# Editing a nanobody against a Bacillaceae DUF4351 domain-containing protein

The nanobody covered a mostly helical surface of its target, a DUF4351 domain-containing protein from Bacillaceae. An aromatic patch on this surface lay beside a more polar stretch with acidic and glutamine side chains.

Target sequence, possibly one domain of the protein: MELMASYEQRGTEKGKQEGKQDAILTFLDARFGSTTDSVQEQVCSIEDVELLDELSRKVFSAKSYEDAQEIIAEMVKMENE

Starting nanobody: QWQLVESGGGLVQAGGSLRLSCTASGRTLSNYAVGWYRQTAGNEREWVAFISSDGLTNYADSVKGRFTISRDNAKNTVYLQMNSLKPEDTAVYYCARHGYVRRYGRISTYWGQGTPVTVSS

Residues are numbered sequentially along each chain, not by an antibody scheme. In the starting design, CDR2 and framework residue W47 of the binder covered the patch formed by target F27 and F60, while CDR3 met the polar stretch. Every structure and outcome here reflects a computational prediction of the interface, and none was measured in a laboratory. Each trial was made from the best design so far and compared with it.

## Trial 1: L56S/R106P

Binder L56, in CDR2, rested on target F60, while R106, in CDR3, had no steady partner. L56S/R106P ranked lower and was discarded. The variant could not be placed reliably on the target, and either edit could have been responsible.

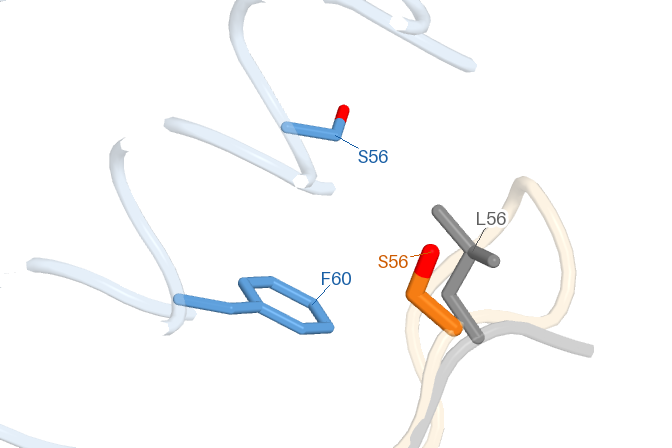
Binder L56S laid onto the earlier pose near target S56 and F60, with the old side chain gray, the new one orange and target residues blue. Dashes in these pictures mark polar contacts in a single prediction; the text goes by what most predictions agree on, which may be fewer bonds.

## Trial 2: F50Y/R102I

In CDR2, binder F50 lay against target T26, F27 and F60. In CDR3, R102 formed salt bridges with target E18 and D22 and hydrogen bonds to Q21 and the E18 backbone. F50Y/R102I was predicted to bind worse and was dropped. No dependable pose emerged. A hydroxyl in the aromatic patch and a lost positive charge were both plausible costs.

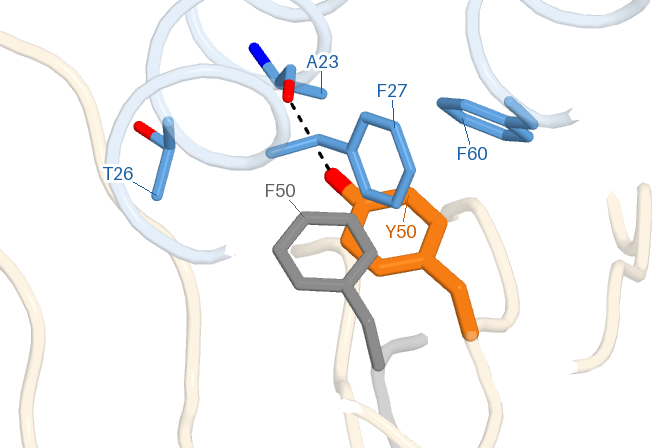
Binder F50Y with target A23, T26, F27 and F60.

## Trial 3: R102K/R106T

R102K/R106T replaced the binder arginine that engaged target E18, Q21 and D22, along with the one lacking a steady contact. The pair was predicted to diminish binding and was not kept. Its pose was uncertain. Lysine retained the charge but may have lacked arginine's reach and hydrogen-bonding geometry, although R106T could also have contributed.

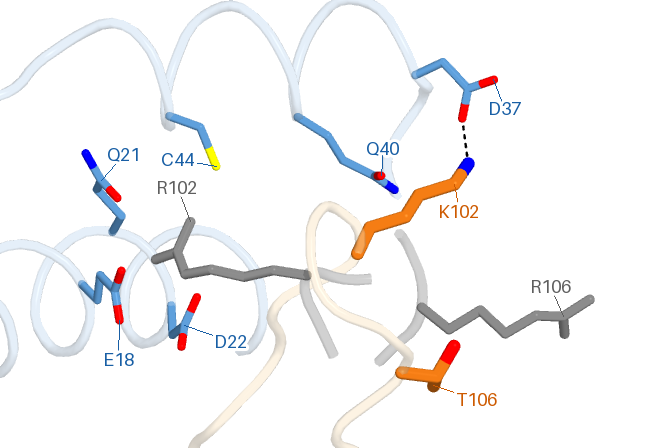
Binder R102K/R106T with target E18, Q21, D22, D37, Q40 and C44.

## Trial 4: R102N

R102N alone put a short, neutral amide in place of the arginine bridging target E18 and D22. It ranked lower, so arginine stayed. Although no reliable pose was obtained, this isolated edit suggested that the acidic site favored a long, positively charged partner.

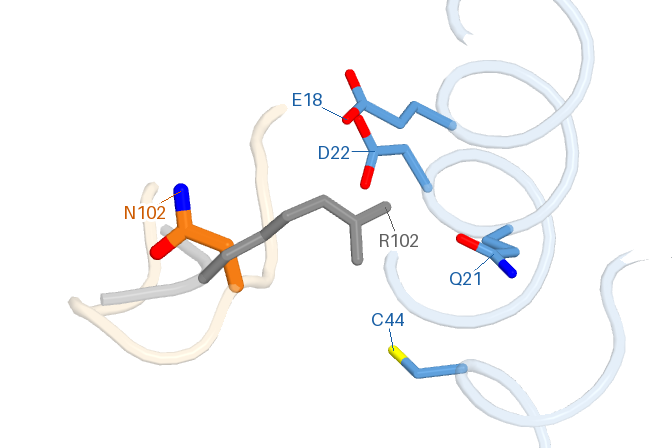
Binder R102N with target E18, Q21, D22 and C44.

## Trial 5: Y100N/I107H

In CDR3, binder Y100 contacted target D22, L25 and Q40, hydrogen bonding to the last, and I107 touched target L25, T26 and D29. Y100N/I107H was predicted to bind worse and was set aside. The new contacts could not be assigned. Both replacements were more polar, which may have left the surface around target L25 poorly covered.

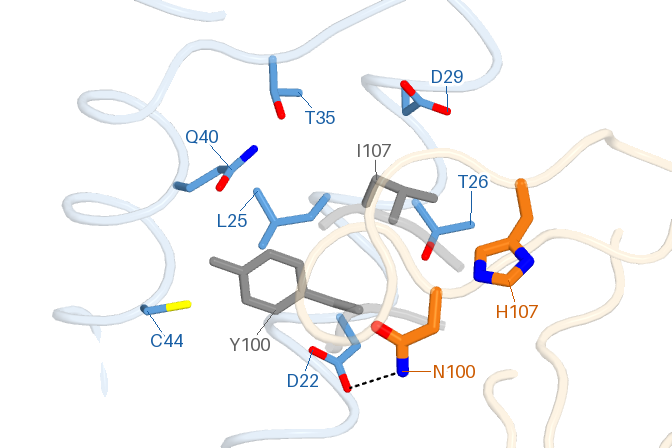
Binder Y100N/I107H with target D22, L25, T26, D29, T35, Q40 and C44.

## Trial 6: F50A

F50A removed the binder ring that spanned target T26, F27 and F60. The edit was predicted to diminish binding and was rejected. The variant had no well-defined placement, and a methyl group was probably too small to cover the aromatic patch.

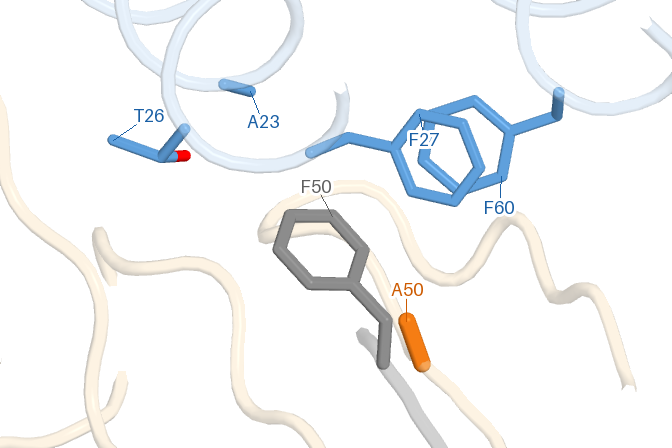
Binder F50A with target A23, T26, F27 and F60.

## Trial 7: G105Q

Binder G105, in CDR3, used its backbone to hydrogen bond with target Q40. G105Q ranked lower, leaving the starting design in place. The pose was unresolved. Glycine allows backbone angles and close approaches that other residues disfavor, so a side chain may have distorted the loop.

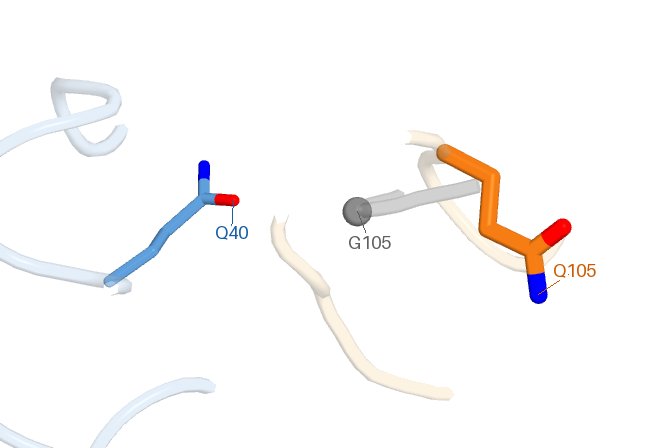
Binder G105Q with target Q40.

## Trial 8: H98L

H98L replaced a CDR3 histidine that leaned on target T26. The variant was predicted to bind better and became the best design so far. Leucine still met T26, but the pose shifted: binder N58 gained a hydrogen bond to target R31, and binder Y100 lost its packing against target Q40. Leucine may have fitted this spot better than histidine, letting the binder settle differently.

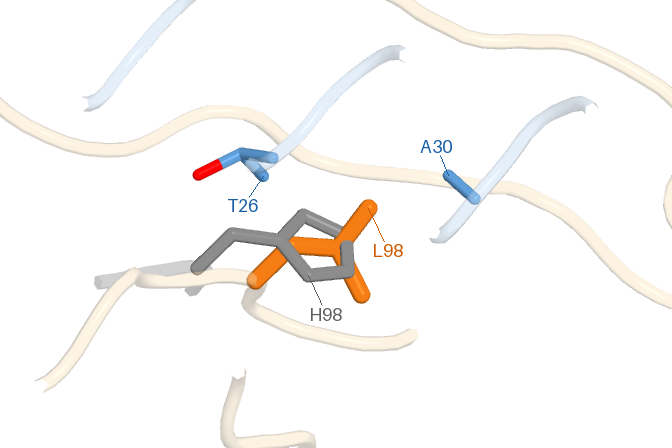
Binder H98L with target T26 and A30.

## Trial 9: L56A

L56A shortened the CDR2 leucine that rested on target F60. It ranked far lower and was not adopted. No trustworthy pose was found. Reduced cover of F60 may have been costly in this particular background, but the contacts could not establish that.

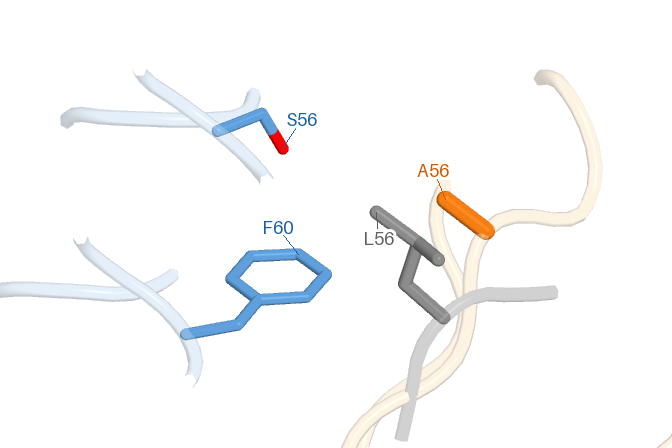
Binder L56A with target S56 and F60.

## Trial 10: G99K

Binder G99, in CDR3, only grazed target T26. G99K was predicted to boost binding and was carried forward with H98L. Lysine likewise made only marginal contact with T26, while binder R106 gained a hydrogen bond to the backbone of target G33. The lysine's own contacts did not explain the gain, which may have arisen through loop shape or general attraction to the acidic surface.

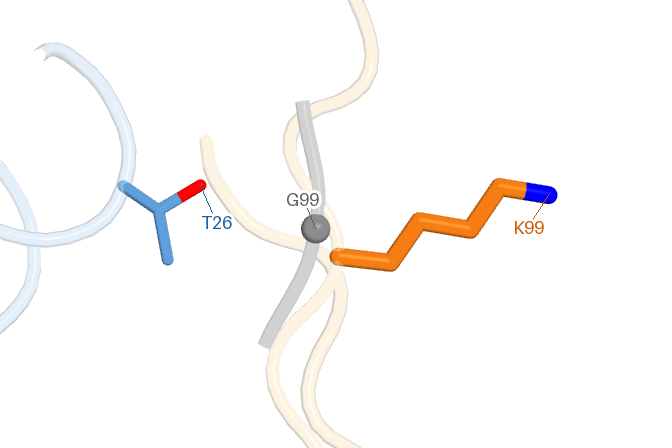
Binder G99K with target T26.

## Trial 11: G55S

G55S added a small polar side chain at a CDR2 position that made no consistent contact with the target. The variant ranked about the same, and glycine was retained. Serine found no steady partner either, which probably explained the neutral result.

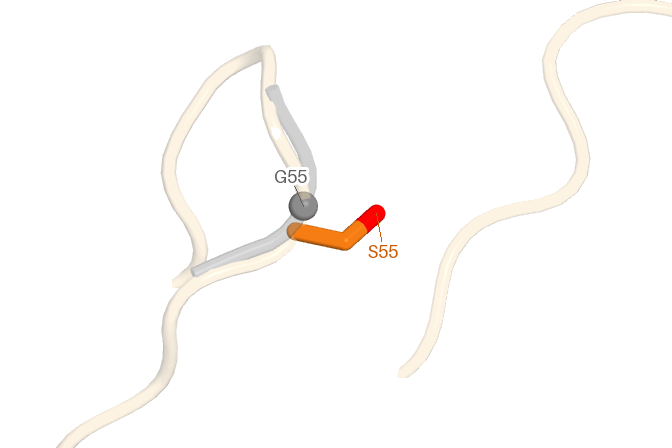
Binder G55S, with no target residue close enough to be drawn.

## Trial 12: L56A/N58A

Binder L56 now touched target S56 and F60. Its CDR2 neighbor N58 lay against target F27 and hydrogen bonded to R31 and the F60 backbone. L56A/N58A ranked higher, and both edits were kept.

A56 still reached target F60, and A58 contacted F27 and F60. Binder Y37 gained a hydrogen bond to the target A30 backbone, binder W47 gained contact with target F27, and binder D61 formed a salt bridge with target K63. Binder R106 lost its bonds to target D29 and G33, and binder I107 its backbone hydrogen bond to D29. The paired alanines may have let the framework seat more closely. L56A had fared far worse in trial 9, so its effect apparently depended on context, plausibly N58A, although G99K had also been added since.

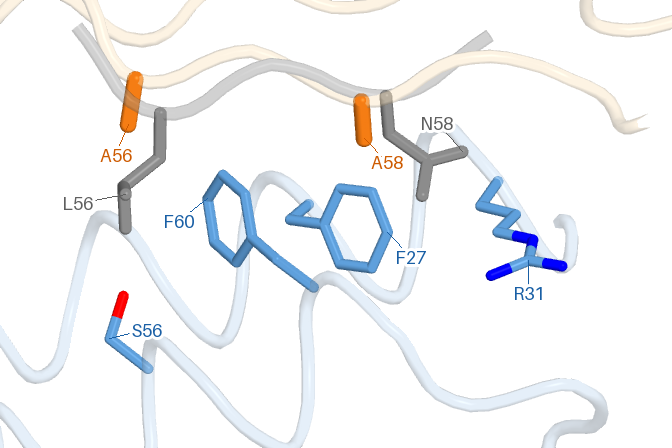
Binder L56A/N58A with target F27, R31, S56 and F60.

## Trial 13: I107V

I107V trimmed a CDR3 side chain that lay on target T26 and D29. This design was predicted to bind better and became the best design so far. Valine kept the same partners, so the contacts offered no clear explanation; the smaller branched side chain may simply have fitted more easily.

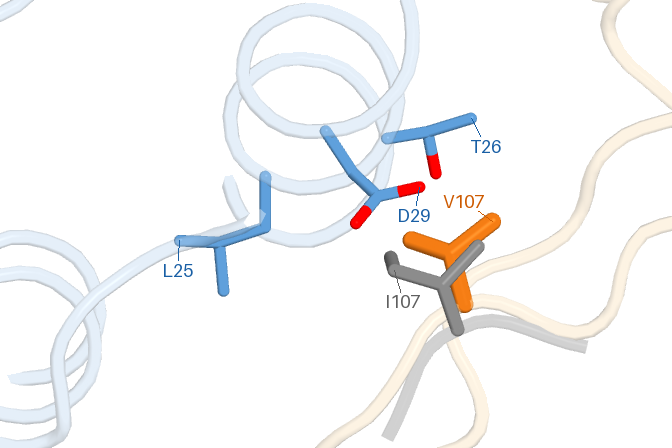
Binder I107V with target L25, T26 and D29.

## Trial 14: F50A

F50A was applied to a design in which the ring covered target T26, F27, A30 and F60. It was predicted to bind far worse, and phenylalanine stayed. Alanine reached only F27. Binder Y37 also lost its hydrogen bond to target A30, and binder Y100 lost those to target T26 and Q40. The ring therefore seemed both to fill the center of the interface and to support the surrounding contacts.

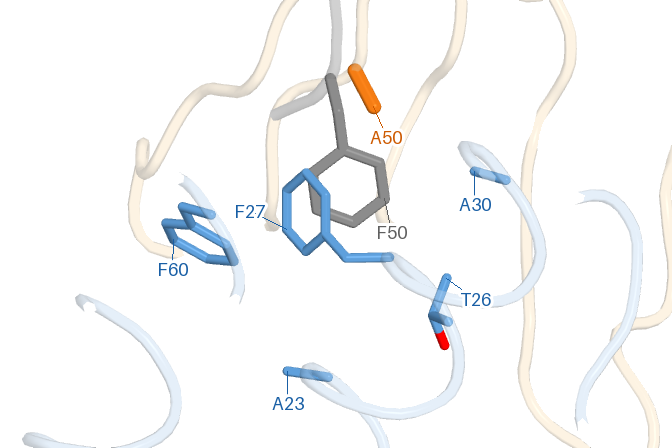
Binder F50A with target A23, T26, F27, A30 and F60.

## Trial 15: L98R

L98R introduced a positive charge where binder leucine touched target T26. Predicted binding was essentially unchanged, and the edit was not kept. Arginine formed a salt bridge with target D29 and lay against A30. These contacts may have offset the loss of T26 packing, suggesting that the position did not strictly require a nonpolar residue.

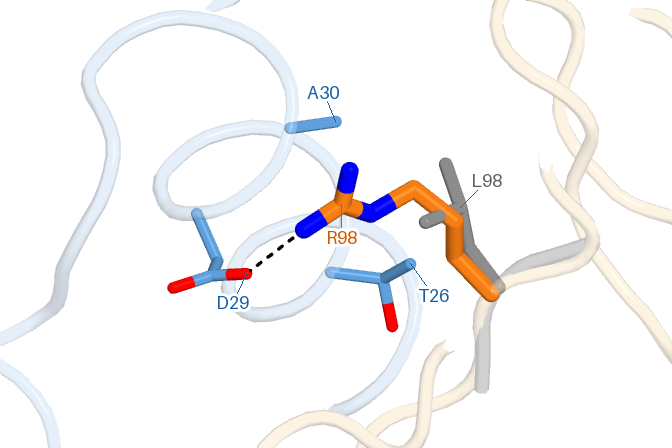
Binder L98R with target T26, D29 and A30.

## Trial 16: F50Q/G105T

F50Q/G105T altered both the binder ring over target T26, F27, A30 and F60 and the glycine whose backbone bonded to target Q40. The variant ranked far lower and was discarded. It could not be positioned with confidence. Lost aromatic packing and a constrained CDR3 were both consistent with earlier trials, but their shares could not be separated.

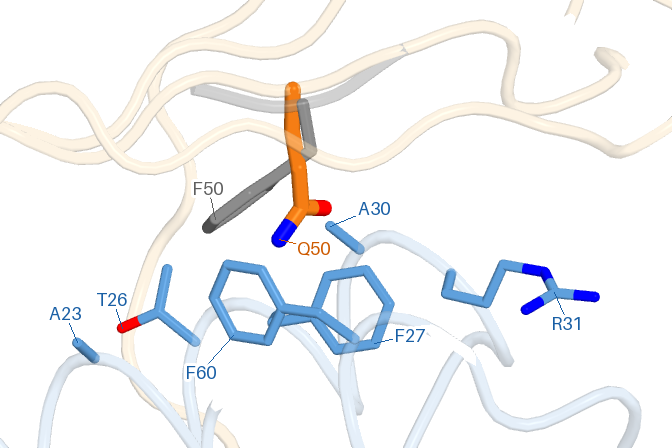
Binder F50Q laid onto the earlier pose, with target A23, T26, F27, A30, R31 and F60.

## Trial 17: A58V/Y100W

Binder A58 touched target F27 and F60. Binder Y100 contacted target D22, L25 and Q40, with hydrogen bonds to Q40 and, through its backbone, T26. A58V/Y100W was predicted to diminish binding and was dropped. Both larger residues kept their packing partners, but W100 lacked the hydrogen bonds and binder F50 lost contact with target F60. Crowding by valine, loss of the tyrosine hydroxyl, or both may have been responsible.

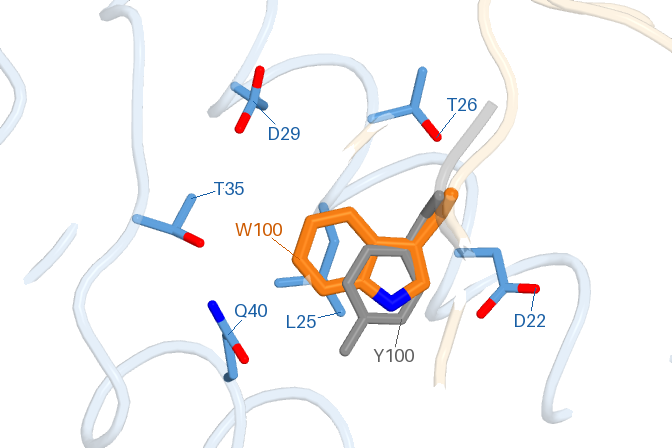
Binder Y100W with target D22, L25, T26, D29, T35 and Q40.

## Trial 18: R102M

R102M substituted a long, uncharged side chain for the arginine bonded to target E18, Q21 and D22. It ranked lower and was rejected. Methionine lay instead against target L25, Q40 and C44. Binder Y100 moved from target D22 toward T26 and D29, binder Y37 and F50 lost target A30, and binder D54 gained a salt bridge with target K20. The new contacts apparently could not replace arginine's polar network.

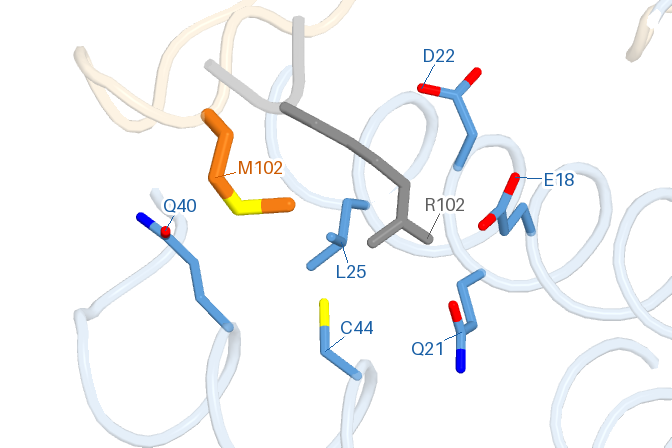
Binder R102M with target E18, Q21, D22, L25, Q40 and C44.

## Trial 19: A33G/L98F

Binder A33, in CDR1, only brushed target T26, while L98 sat against it. A33G/L98F was predicted to boost binding, and both edits were kept. F98 covered target T26 and A30, whereas the new glycine had no steady contact. Binder S52 gained contact with target A23, although Y100 lost its backbone hydrogen bond to target T26 and R102 its packing against target D22. The ring may have filled more of the interface while glycine made room, but neither edit was tested alone.

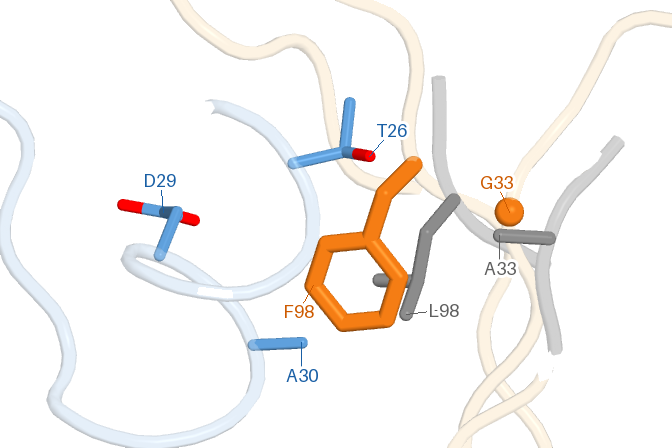
Binder A33G/L98F with target T26, D29 and A30.

## The final design

The overall best design came from trial 19. It ranked far higher than the start, with a confidently predicted interface, and carried A33G/L56A/N58A/H98F/G99K/I107V.

Final nanobody: QWQLVESGGGLVQAGGSLRLSCTASGRTLSNYGVGWYRQTAGNEREWVAFISSDGATAYADSVKGRFTISRDNAKNTVYLQMNSLKPEDTAVYYCARFKYVRRYGRVSTYWGQGTPVTVSS

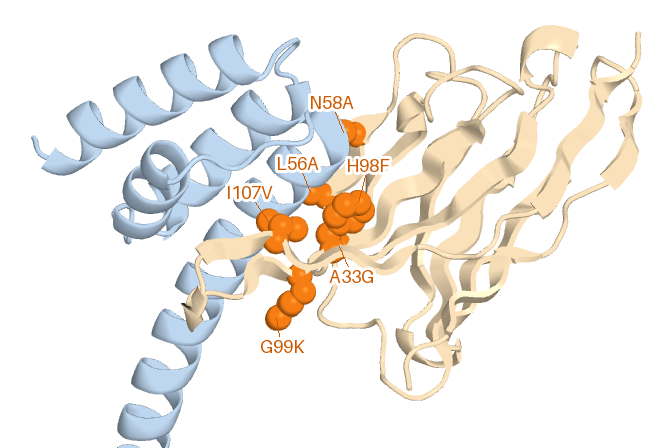
The whole final complex, with the target pale blue, the binder pale orange and side chains that differ from the start as orange spheres.

## What this target wants from a binder

The predictions favored aromatic cover of target F27 and F60, centered on phenylalanine at binder position 50. Framework W47 added packing against target F27 and R31, and Y37 bonded to the target A30 backbone. Alanines at binder positions 56 and 58 were favored as a pair, whereas shortening position 56 alone was strongly disfavored in an earlier background.

On the polar side, the predictions favored arginine at binder position 102, facing target E18, Q21 and D22; every variant that replaced it ranked lower. They also favored tyrosine at 100 and glycine at 105, both hydrogen bonded to target Q40. Around target T26, valine was preferred to isoleucine at binder position 107, and lysine to glycine at 99, despite little direct contact from the lysine. Position 98 was more permissive: leucine outranked histidine, arginine matched leucine, and phenylalanine ranked highest when accompanied by A33G.

The predictions argued against shrinking F50, replacing R102 or adding a bulky side chain at 105. Polar replacements at 50, 100 and 107, and larger residues at 58 and 100, also appeared in lower-ranked designs, but only in combined edits, so the evidence against each was weaker.